# Minibinder changes against a Varibaculum DeoR/GlpR family DNA-binding transcription regulator

Target sequence: MPVHSGGRRLQIEQTLAQFGQVSMRDLANRFEVSDETIRRDLDILAEQGKAKRVYGGAVTTREIAESQLAERMKINSEQKQQIAQRALSYIPEGAFTVFIDAGSSTAYFAKLLPDRADLLVVTNSAAIASAIGAATRNLKIHLIGGMLRESTLATVGALAVQSVRAIHPDLTILGTNGMDPLDGYTTADLEEAAVKRAMVQSSNRCLMLADSDKYGYTATVQFASPEEIEILISDKRLKEIAGKDLEKLAKKVFLA

Starting binder: SEEARKKIIYYLRNIKRFAEVIERILEEGDGDDDESRYEIILLLMKIENSARKIRRAIEEERQ

Backbone model:
């Protein structure tokens, strides 16, 4: 059934968003229109900045290196929930200060925190700070200031690093873009790496929350070695992917 | 060197594991749904990265 040109271009956008590329031949067959019609559609999308023309089709203009926080929250949600639930067992009774890094896995953890007046959360995540502030009455939160990165909603920069260095939490809970026994824990952005590095250095106990998709990937900047991580909490697929190298990722590895 | 050889073997083991997982995904399903496709693409990227690290380790042994 033919679709209007506006509806056709929307479906092309959806295909491009889902698969990263489109083929002019496949689209012409799918929509039962001429190659010239599809070419014009792709040219219009390219003029709008929604696609980049390549031979025989188009590709997305979106950077793939780092996705938005909202998109990452939807990926591996069951695994992130299970990881977060296990991490909660490391929050003891009594006065306690926990540093929570920006990230989707750490955001899942932050949602599970009990509403306790003797618990202080320190975070460089505007998203986590906002979520806790909306959900609790008694829990104390300290948002580290700095320049806000739109994609991650993390505060970064020299002032953020200085603020983190001044605080010595009982426990630091971190996320990562990549993890590897040889290259350690890595992130895509130099300024986030500096803040994460300061977090590792300011605490005696570091927990890493990372789903198994992070294994075997090395991003731009290392911020921690496996020896600096007391416990890695990941999902069960990590056992198959990492094999015998699993135990090299942290002092202890828990699969939730 | 011994260090370079250990790195090469490590990355080769990773390539083998990632390939085995891809094969299992394809054998246990048809590999056509969005979740399977995403997982396969991610594993392929990891294989590519591992291969690049092997090549770099070999090139660094040359003088």
């Amino acid at each position: 059934m033919p679709v209007h040109s506006g509806g056709r271009r929307l479906q092309i956008e959806q295909t491009l968003a889902q698969f990263g590329q489109v083929s002019m031949r496949d689209l012409a067959n799918r929509f039962e229109v001429s190659d010239e019609t599809i070419r014009r559609d792709l040219d219009i999308l390219a003029e709008q900045g929604k696609a980049k023309r390549v031979y025989g089709g188009a590709v997305t203009t979106r950077e793939i290196a780092e996705s938005q926080l909202a998109e990452r929250m939807k990926i591996n949600s069951e695994q992130k929930q299970q990881i977060a639930q296990r991490a909660l067992s490391y929050i003891p009774e009594g006065a306690f200060t926990v540093f929570i890094d920006a990230g989707s896995s750490t955001a899942y953890f932050a949602k599970l925190l009990p509403d306790r007046a003797d618990l202080l959360v320190v975070t460089n995540s505007a998203a986590i700070a906002s979520a806790i502030g909306a959900a609790t009455r008694n829990l104390k939160i300290h948002l580290i200031g700095g320049m806000l990165r739109e994609s991650t909603l993390a505060t970064v920069g020299a002032l953020a690093v200085q603020s983190v260095r001044a605080i010595h939490p009982d426990l630091t809970i971190l996320g990562t873009n990549g993890m590897d026994p040889l290259d350690g824990y890595t992130t895509a952005d130099l300024e986030e790496a500096a803040v994460k590095r300061a977090m590792v250095q300011s605490s005696n106990r570091c927990l890493m929350l990372a789903d198994s998709d992070k294994y075997g990937y090395t991003a731009t900047v290392q911020f921690a070695s496996p020896e600096e991580i007391e416990i890695l909490i990941s999902d069960k697929r990590l056992k198959e992917i990492a094999g015998k190298d699993l135990e090299k990722l942290a002092k202890k590895v828990f699969l939730a | 060197s011994e260090e370079a050889r250990k790195k090469i073997i490590y990355y080769l083991r990773n390539i083998k594991r990632f390939a085995e997982v891809i094969e299992r995904i394809l054998e246990e399903g048809d590999g056509d749904d969005d979740e399977s496709r995403y997982e396969i693409i991610l594993l392929l990227m990891k294989i590519e990265n591992s291969a690049r690290k092997i090549r770099r380790a070999i090139e660094e042994e040359r003088q």

All structures here were computed, and each effect on binding is a prediction drawn from how a model judged the interface, not a measurement.

## K7->H

K7->H made no real difference in the prediction. In the binder's first helix, K7 had only grazed target L182, whereas histidine rested against it. The closer contact brought no evident benefit, so the starting binder remained the reference, the design to beat.

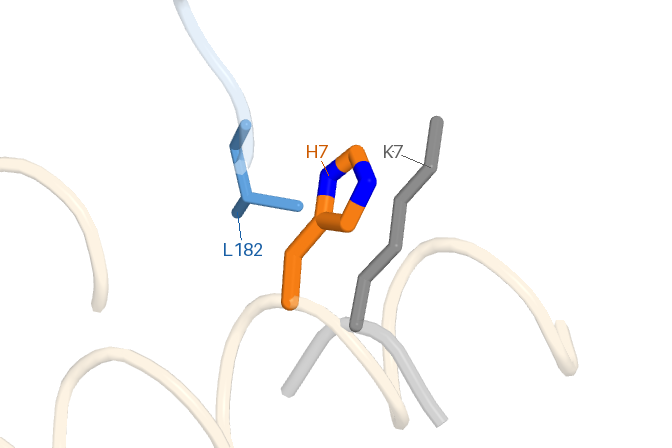
K7->H beside target L182, with the old side chain gray, the new one orange and the target blue. In every panel, a dashed line is a polar contact in that particular model; some don't hold up in repeat predictions, and the text doesn't count them.

## Y10->H

The Y10->H mutant ranked higher and became the reference. Tyrosine, in the first helix, had hydrogen-bonded to target D180 and Y215 and lain against D180, P181, L182 and D245. Histidine kept the D180 bond and the packing on that loop but gave up Y215 and D245.

Nearby, binder N14 gained a hydrogen bond to D180, while binder K7 and Y11 settled against target L182 and D183, respectively. The smaller ring may have let the helix sit more snugly.

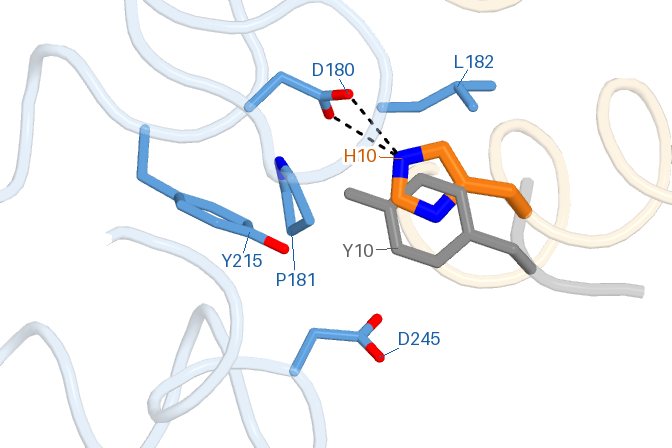
Y10->H with target D180, P181, L182, Y215 and D245.

## E39->R

E39->R came out ahead in the prediction and was carried forward. The glutamate, in the binder's second helix, had made no lasting target contact. Arginine sat near target R237, a like-charge pairing that does not explain the gain. Possibly a positive side chain suited the largely acidic surroundings better.

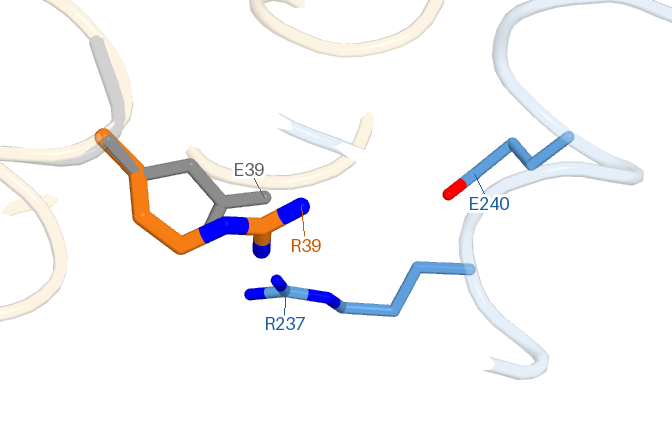
E39->R near target R237 and E240, with the old binder overlaid on the new pose.

## F18->M + I41->Y + L42->A + K53->E

This mutant fell far behind in the prediction and was dropped. The model could not place it reliably, so its new contacts were unknown. In the reference, F18 of the first helix lay against target Y215 and G216. In the second helix, I41 had no consistent partner, L42 touched target D213, and K53 formed a salt bridge with target D183 and a hydrogen bond with T218.

Putting glutamate opposite D183 was a plausible problem, as was losing the aromatic ring, but neither was tested alone.

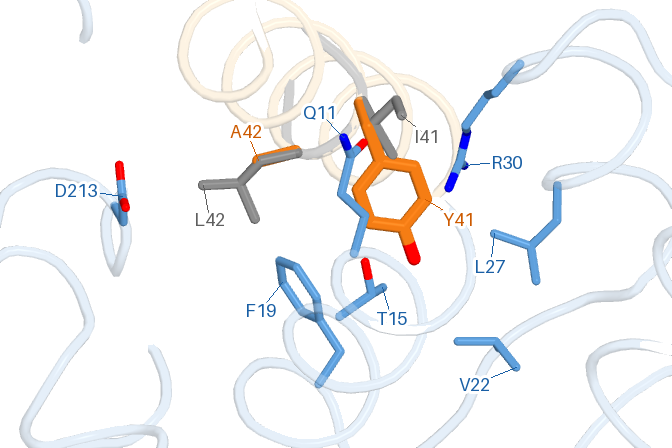
I41->Y + L42->A overlaid on the earlier pose, with target residues including T15, F19, V22 and D213.

## V21->P + D34->Q + K46->V + K53->R

These changes together ranked much lower and were discarded, with no dependable binding pose to inspect. Binder V21 had rested on target E240, D34 had lacked a regular partner, and K46 had hydrogen-bonded to the backbone of target D213 and Y215.

Proline could have disrupted the first helix, and valine's side chain cannot make lysine's hydrogen bonds. Arginine kept the charge at position 53, but its own effect could not be separated out.

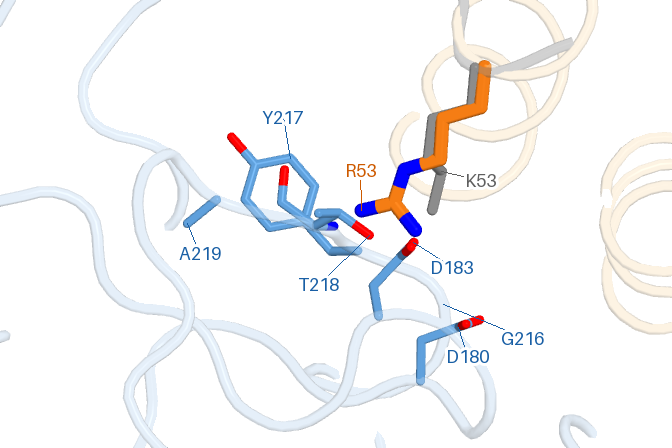
K53->R overlaid on the earlier pose, with target residues including D180, D183 and T218.

## R17->W + I41->V + L44->I + E48->V

This combination was expected to hurt binding and was not kept. Binder R17, in the first helix, had formed a salt bridge with target D245 and a hydrogen bond to the A242 backbone. Tryptophan instead leaned on target E240 and I241. Binder N14 also lost its bonds to target D180 and Y215, and binder Y11 lost contact with D183.

The other changed positions had no persistent target contact before or after. That made R17->W the likeliest cause, though effects on the binder's fold remained possible.

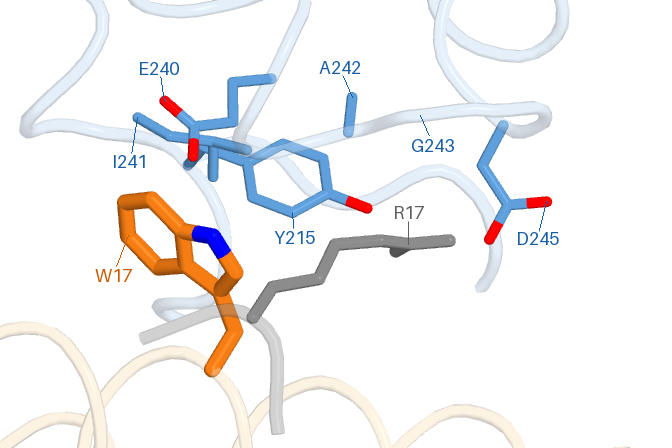
R17->W with target residues including E240, I241, A242 and D245.

## L44->A

With L44->A, the prediction stayed about level and the reference stood. Neither side chain at this second-helix position engaged the target, and the leucine's bulk appeared dispensable.

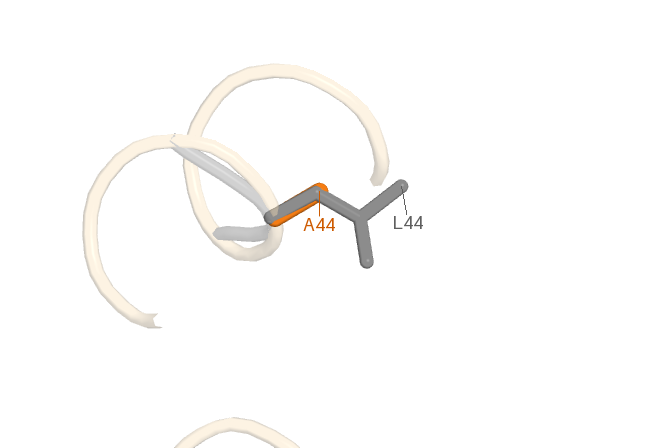
L44->A with the old binder overlaid on the new pose and no target residue close enough to show.

## N14->D

N14->D ranked lower and was rejected. The first-helix asparagine had hydrogen-bonded to target D180 and Y215. Aspartate kept a bond to Y215 but brought negative charge close to target D180 and D245.

Although similar in shape, aspartate lacks the amide that can donate a hydrogen bond to D180. That loss and the repulsion probably outweighed new contacts from binder R17 and L43 to target I241.

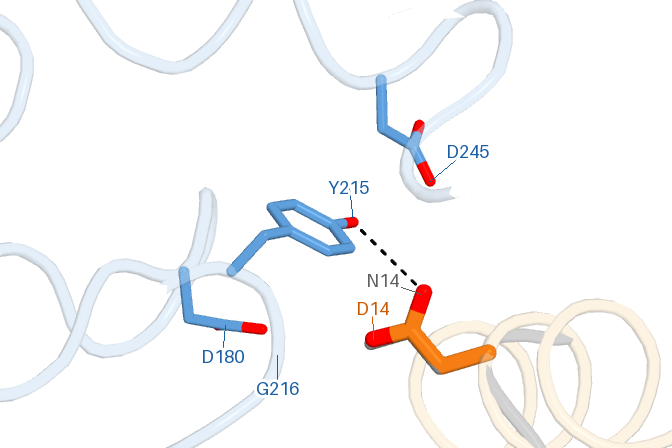
N14->D among target D180, Y215, G216 and D245, with the old binder overlaid on the new pose.

## Y38->H + L42->V

The pair was expected to help binding and became the new reference. In the second helix, Y38 had only brushed target Q18 and I75, while histidine packed against I75. Valine preserved leucine's contact with target D213, and binder K46 shifted its packing from D213 to target Y217.

Smaller side chains may have improved the fit here, but the credit belonged to the two changes together.

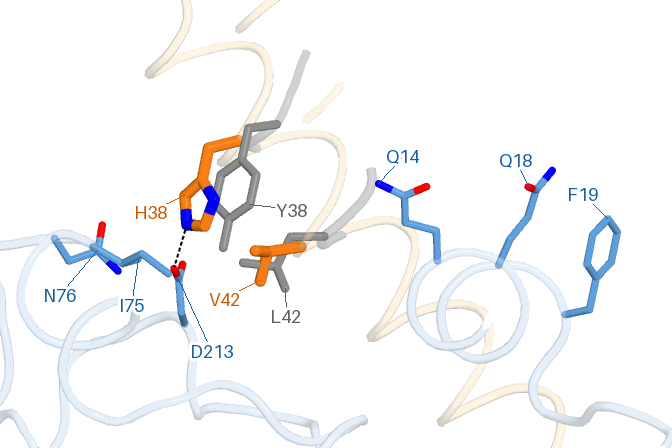
Y38->H + L42->V with target residues including Q18, I75 and D213.

## E35->D

E35->D left the ranking essentially unchanged and was not adopted here. Both acids formed a salt bridge from the second helix to target R237, so either length seemed adequate.

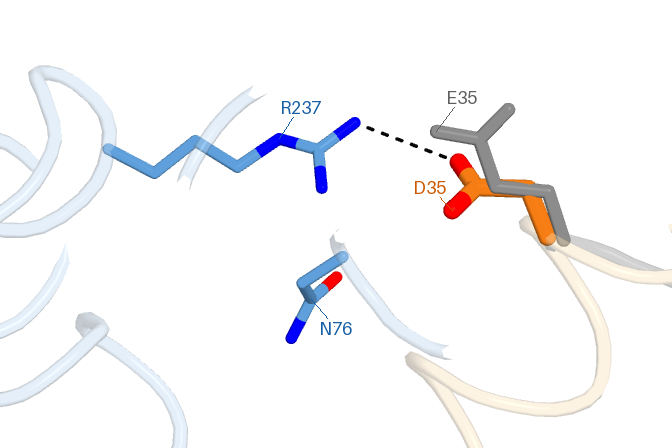
E35->D near target N76 and R237, with the old binder overlaid on the new pose.

## H10->K

The H10->K mutant came out far behind in the prediction, and histidine stayed. Lysine gained a salt bridge to target D245 and a hydrogen bond to Y215 and still touched L182, but it abandoned D180 and P181. Binder N14 lost its bonds to target D180 and Y215, and binder Y11 came off D183.

A compact ring against this target loop apparently mattered more than an extra charge pair.

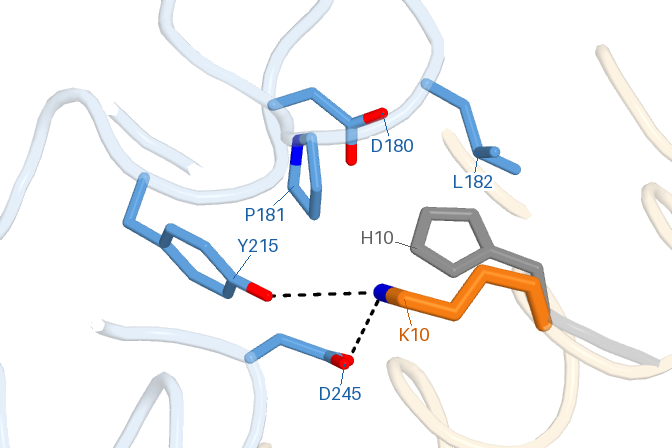
H10->K with target D180, P181, L182, Y215 and D245, with the old binder overlaid on the new pose.

## K53->A

K53->A was expected to hurt binding, so lysine was retained. Alanine lost the salt bridge to target D183 along with the hydrogen bond and packing at T218. Binder N14 also lost its bond to target Y215. This single change suggested that a long, positive side chain helped anchor this end of the second helix.

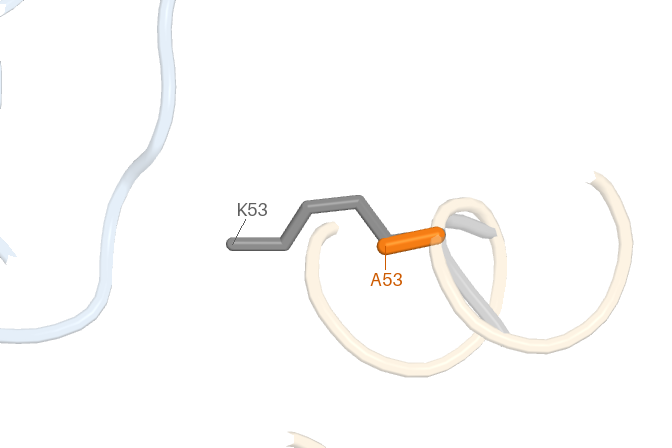
K53->A with the old binder overlaid on the new pose and no target residue near enough to draw.

## R39->L

R39->L ranked lower and was set aside. Arginine had packed against target R237 despite their shared charge, whereas leucine only skimmed R237 and D213. Binder K46 moved back from target Y217 to D213. Since arginine had now beaten both glutamate and leucine, its reach or positive charge probably counted, beyond simply removing an acid.

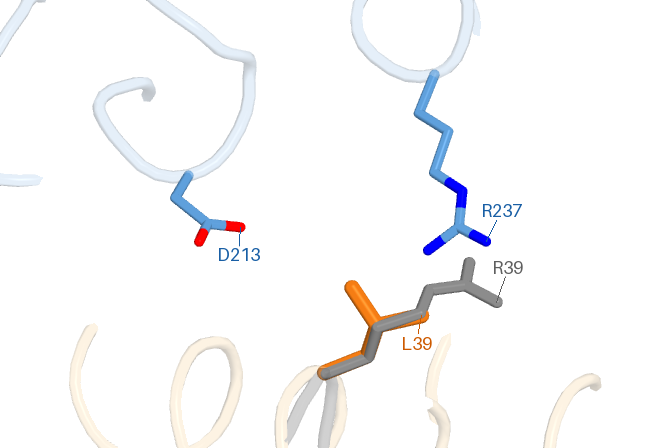
R39->L near target D213 and R237, with the old binder overlaid on the new pose.

## D34->P + E35->D + S50->N + R62->A

This mutant came out ahead in the prediction and took over as the reference. In the second helix, S50 had hardly reached target G216, but the longer asparagine hydrogen-bonded to its backbone. D35 maintained the salt bridge to target R237, while positions 34 and 62 had no regular target contact in either form.

Binder R39 gained a salt bridge to target E240, although the bonds from binder N14 to target Y215 and from binder R17 to the A242 backbone disappeared. N50 offered a plausible explanation, and proline can suit the start of a helix. Only E35->D had been tested alone, with little effect.

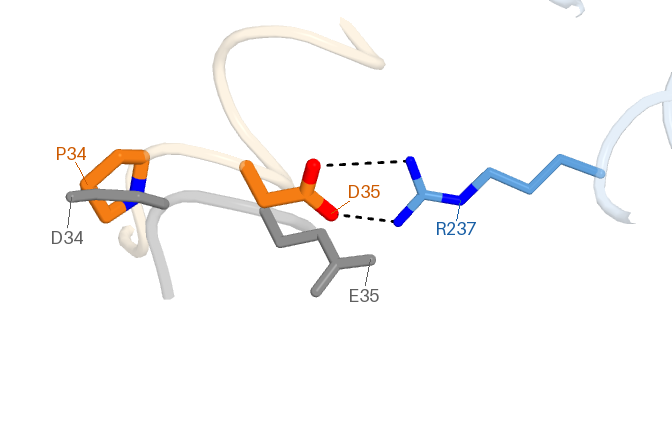
E35->D + D34->P with target R237.

## G31->A

The prediction was indifferent to G31->A, and glycine stayed. This position lay in the loop between the binder's helices, where neither residue held a target contact.

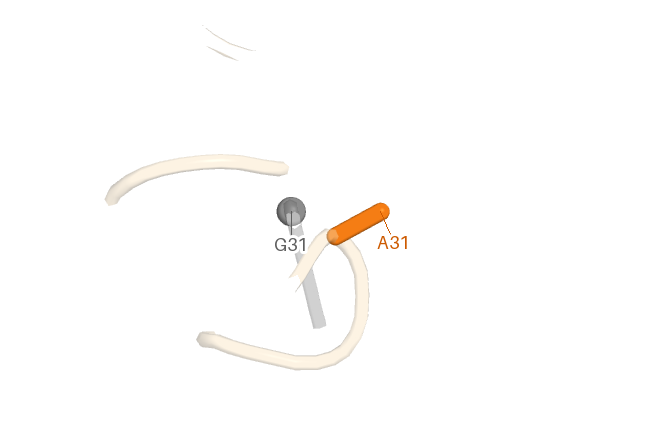
G31->A, with no target residue close enough to show.

## K7->E + R17->I + V21->S + K53->S

This set ranked far lower and was not carried forward. Binder E7 still touched target L182, but I17 traded arginine's D245 salt bridge and A242 contact for packing on target I241. Binder S21 lost target E240, and S53 lost D183 and T218.

The pose shifted, separating binder F18, R24 and D35 from target Y215, E240 and R237, respectively. Removing anchors from both helices probably contributed, as might the added negative charge.

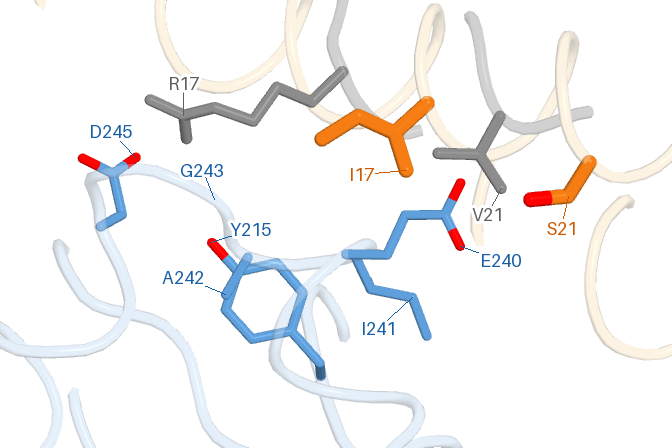
R17->I + V21->S with target residues including E240, I241, A242 and D245.

## M45->K

M45->K ranked about even with the reference, which was kept. Methionine, in the second helix, had rested against target Q18 and F19, while lysine found no lasting partner. That packing seemed to contribute little.

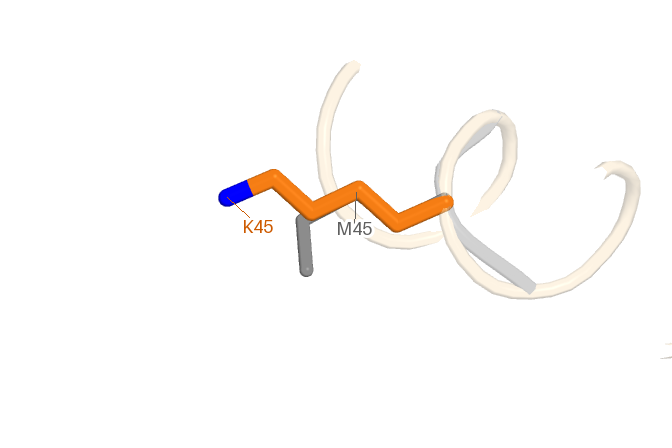
M45->K with the old binder overlaid on the new pose and no target residue within drawing range.

## The final design and what the target wants

The best design carried Y10->H + D34->P + E35->D + Y38->H + E39->R + L42->V + S50->N + R62->A. It ranked far above the starting binder, with a confidently predicted interface.

Final sequence: SEEARKKIIHYLRNIKRFAEVIERILEEGDGDDPDSRHRIIVLLMKIENNARKIRRAIEEEAQ

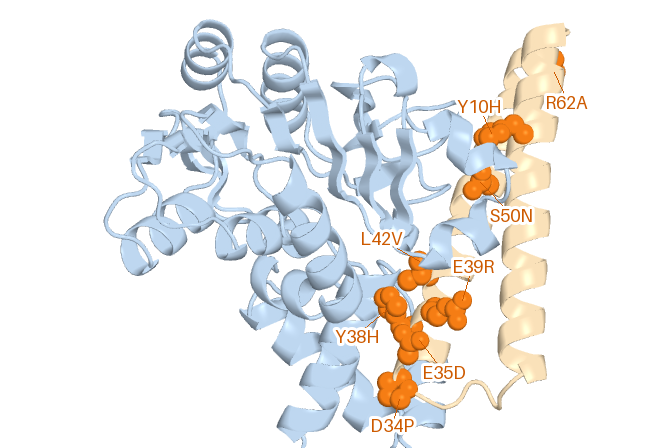
The final complex, with the target pale blue, the binder pale orange and side chains that differ from the start as orange spheres.

The predictions favored a compact hydrogen-bonding ring at binder position 10 and a neutral amide at 14, both addressing target D180. They also favored lysine at 53 for target D183 and T218, and arginine at 39, which ended up against target R237 and E240. Single changes supported each of these choices.

Combined changes gave weaker support to binder R17 opposite target D245, aromatic F18 against Y215, and donors K46 and N50 facing the target backbone from D213 to G216. The same held for the smaller H38 and V42, both beside target D213 in the final model. Either acid served at binder position 35 opposite target R237, and positions 7, 31, 44 and 45 tolerated the single changes tried.

The predictions argued against placing an acid at position 14, stripping the positive side chains that faced the target's acids, or trading H10's fit against the D180 loop for a new salt bridge.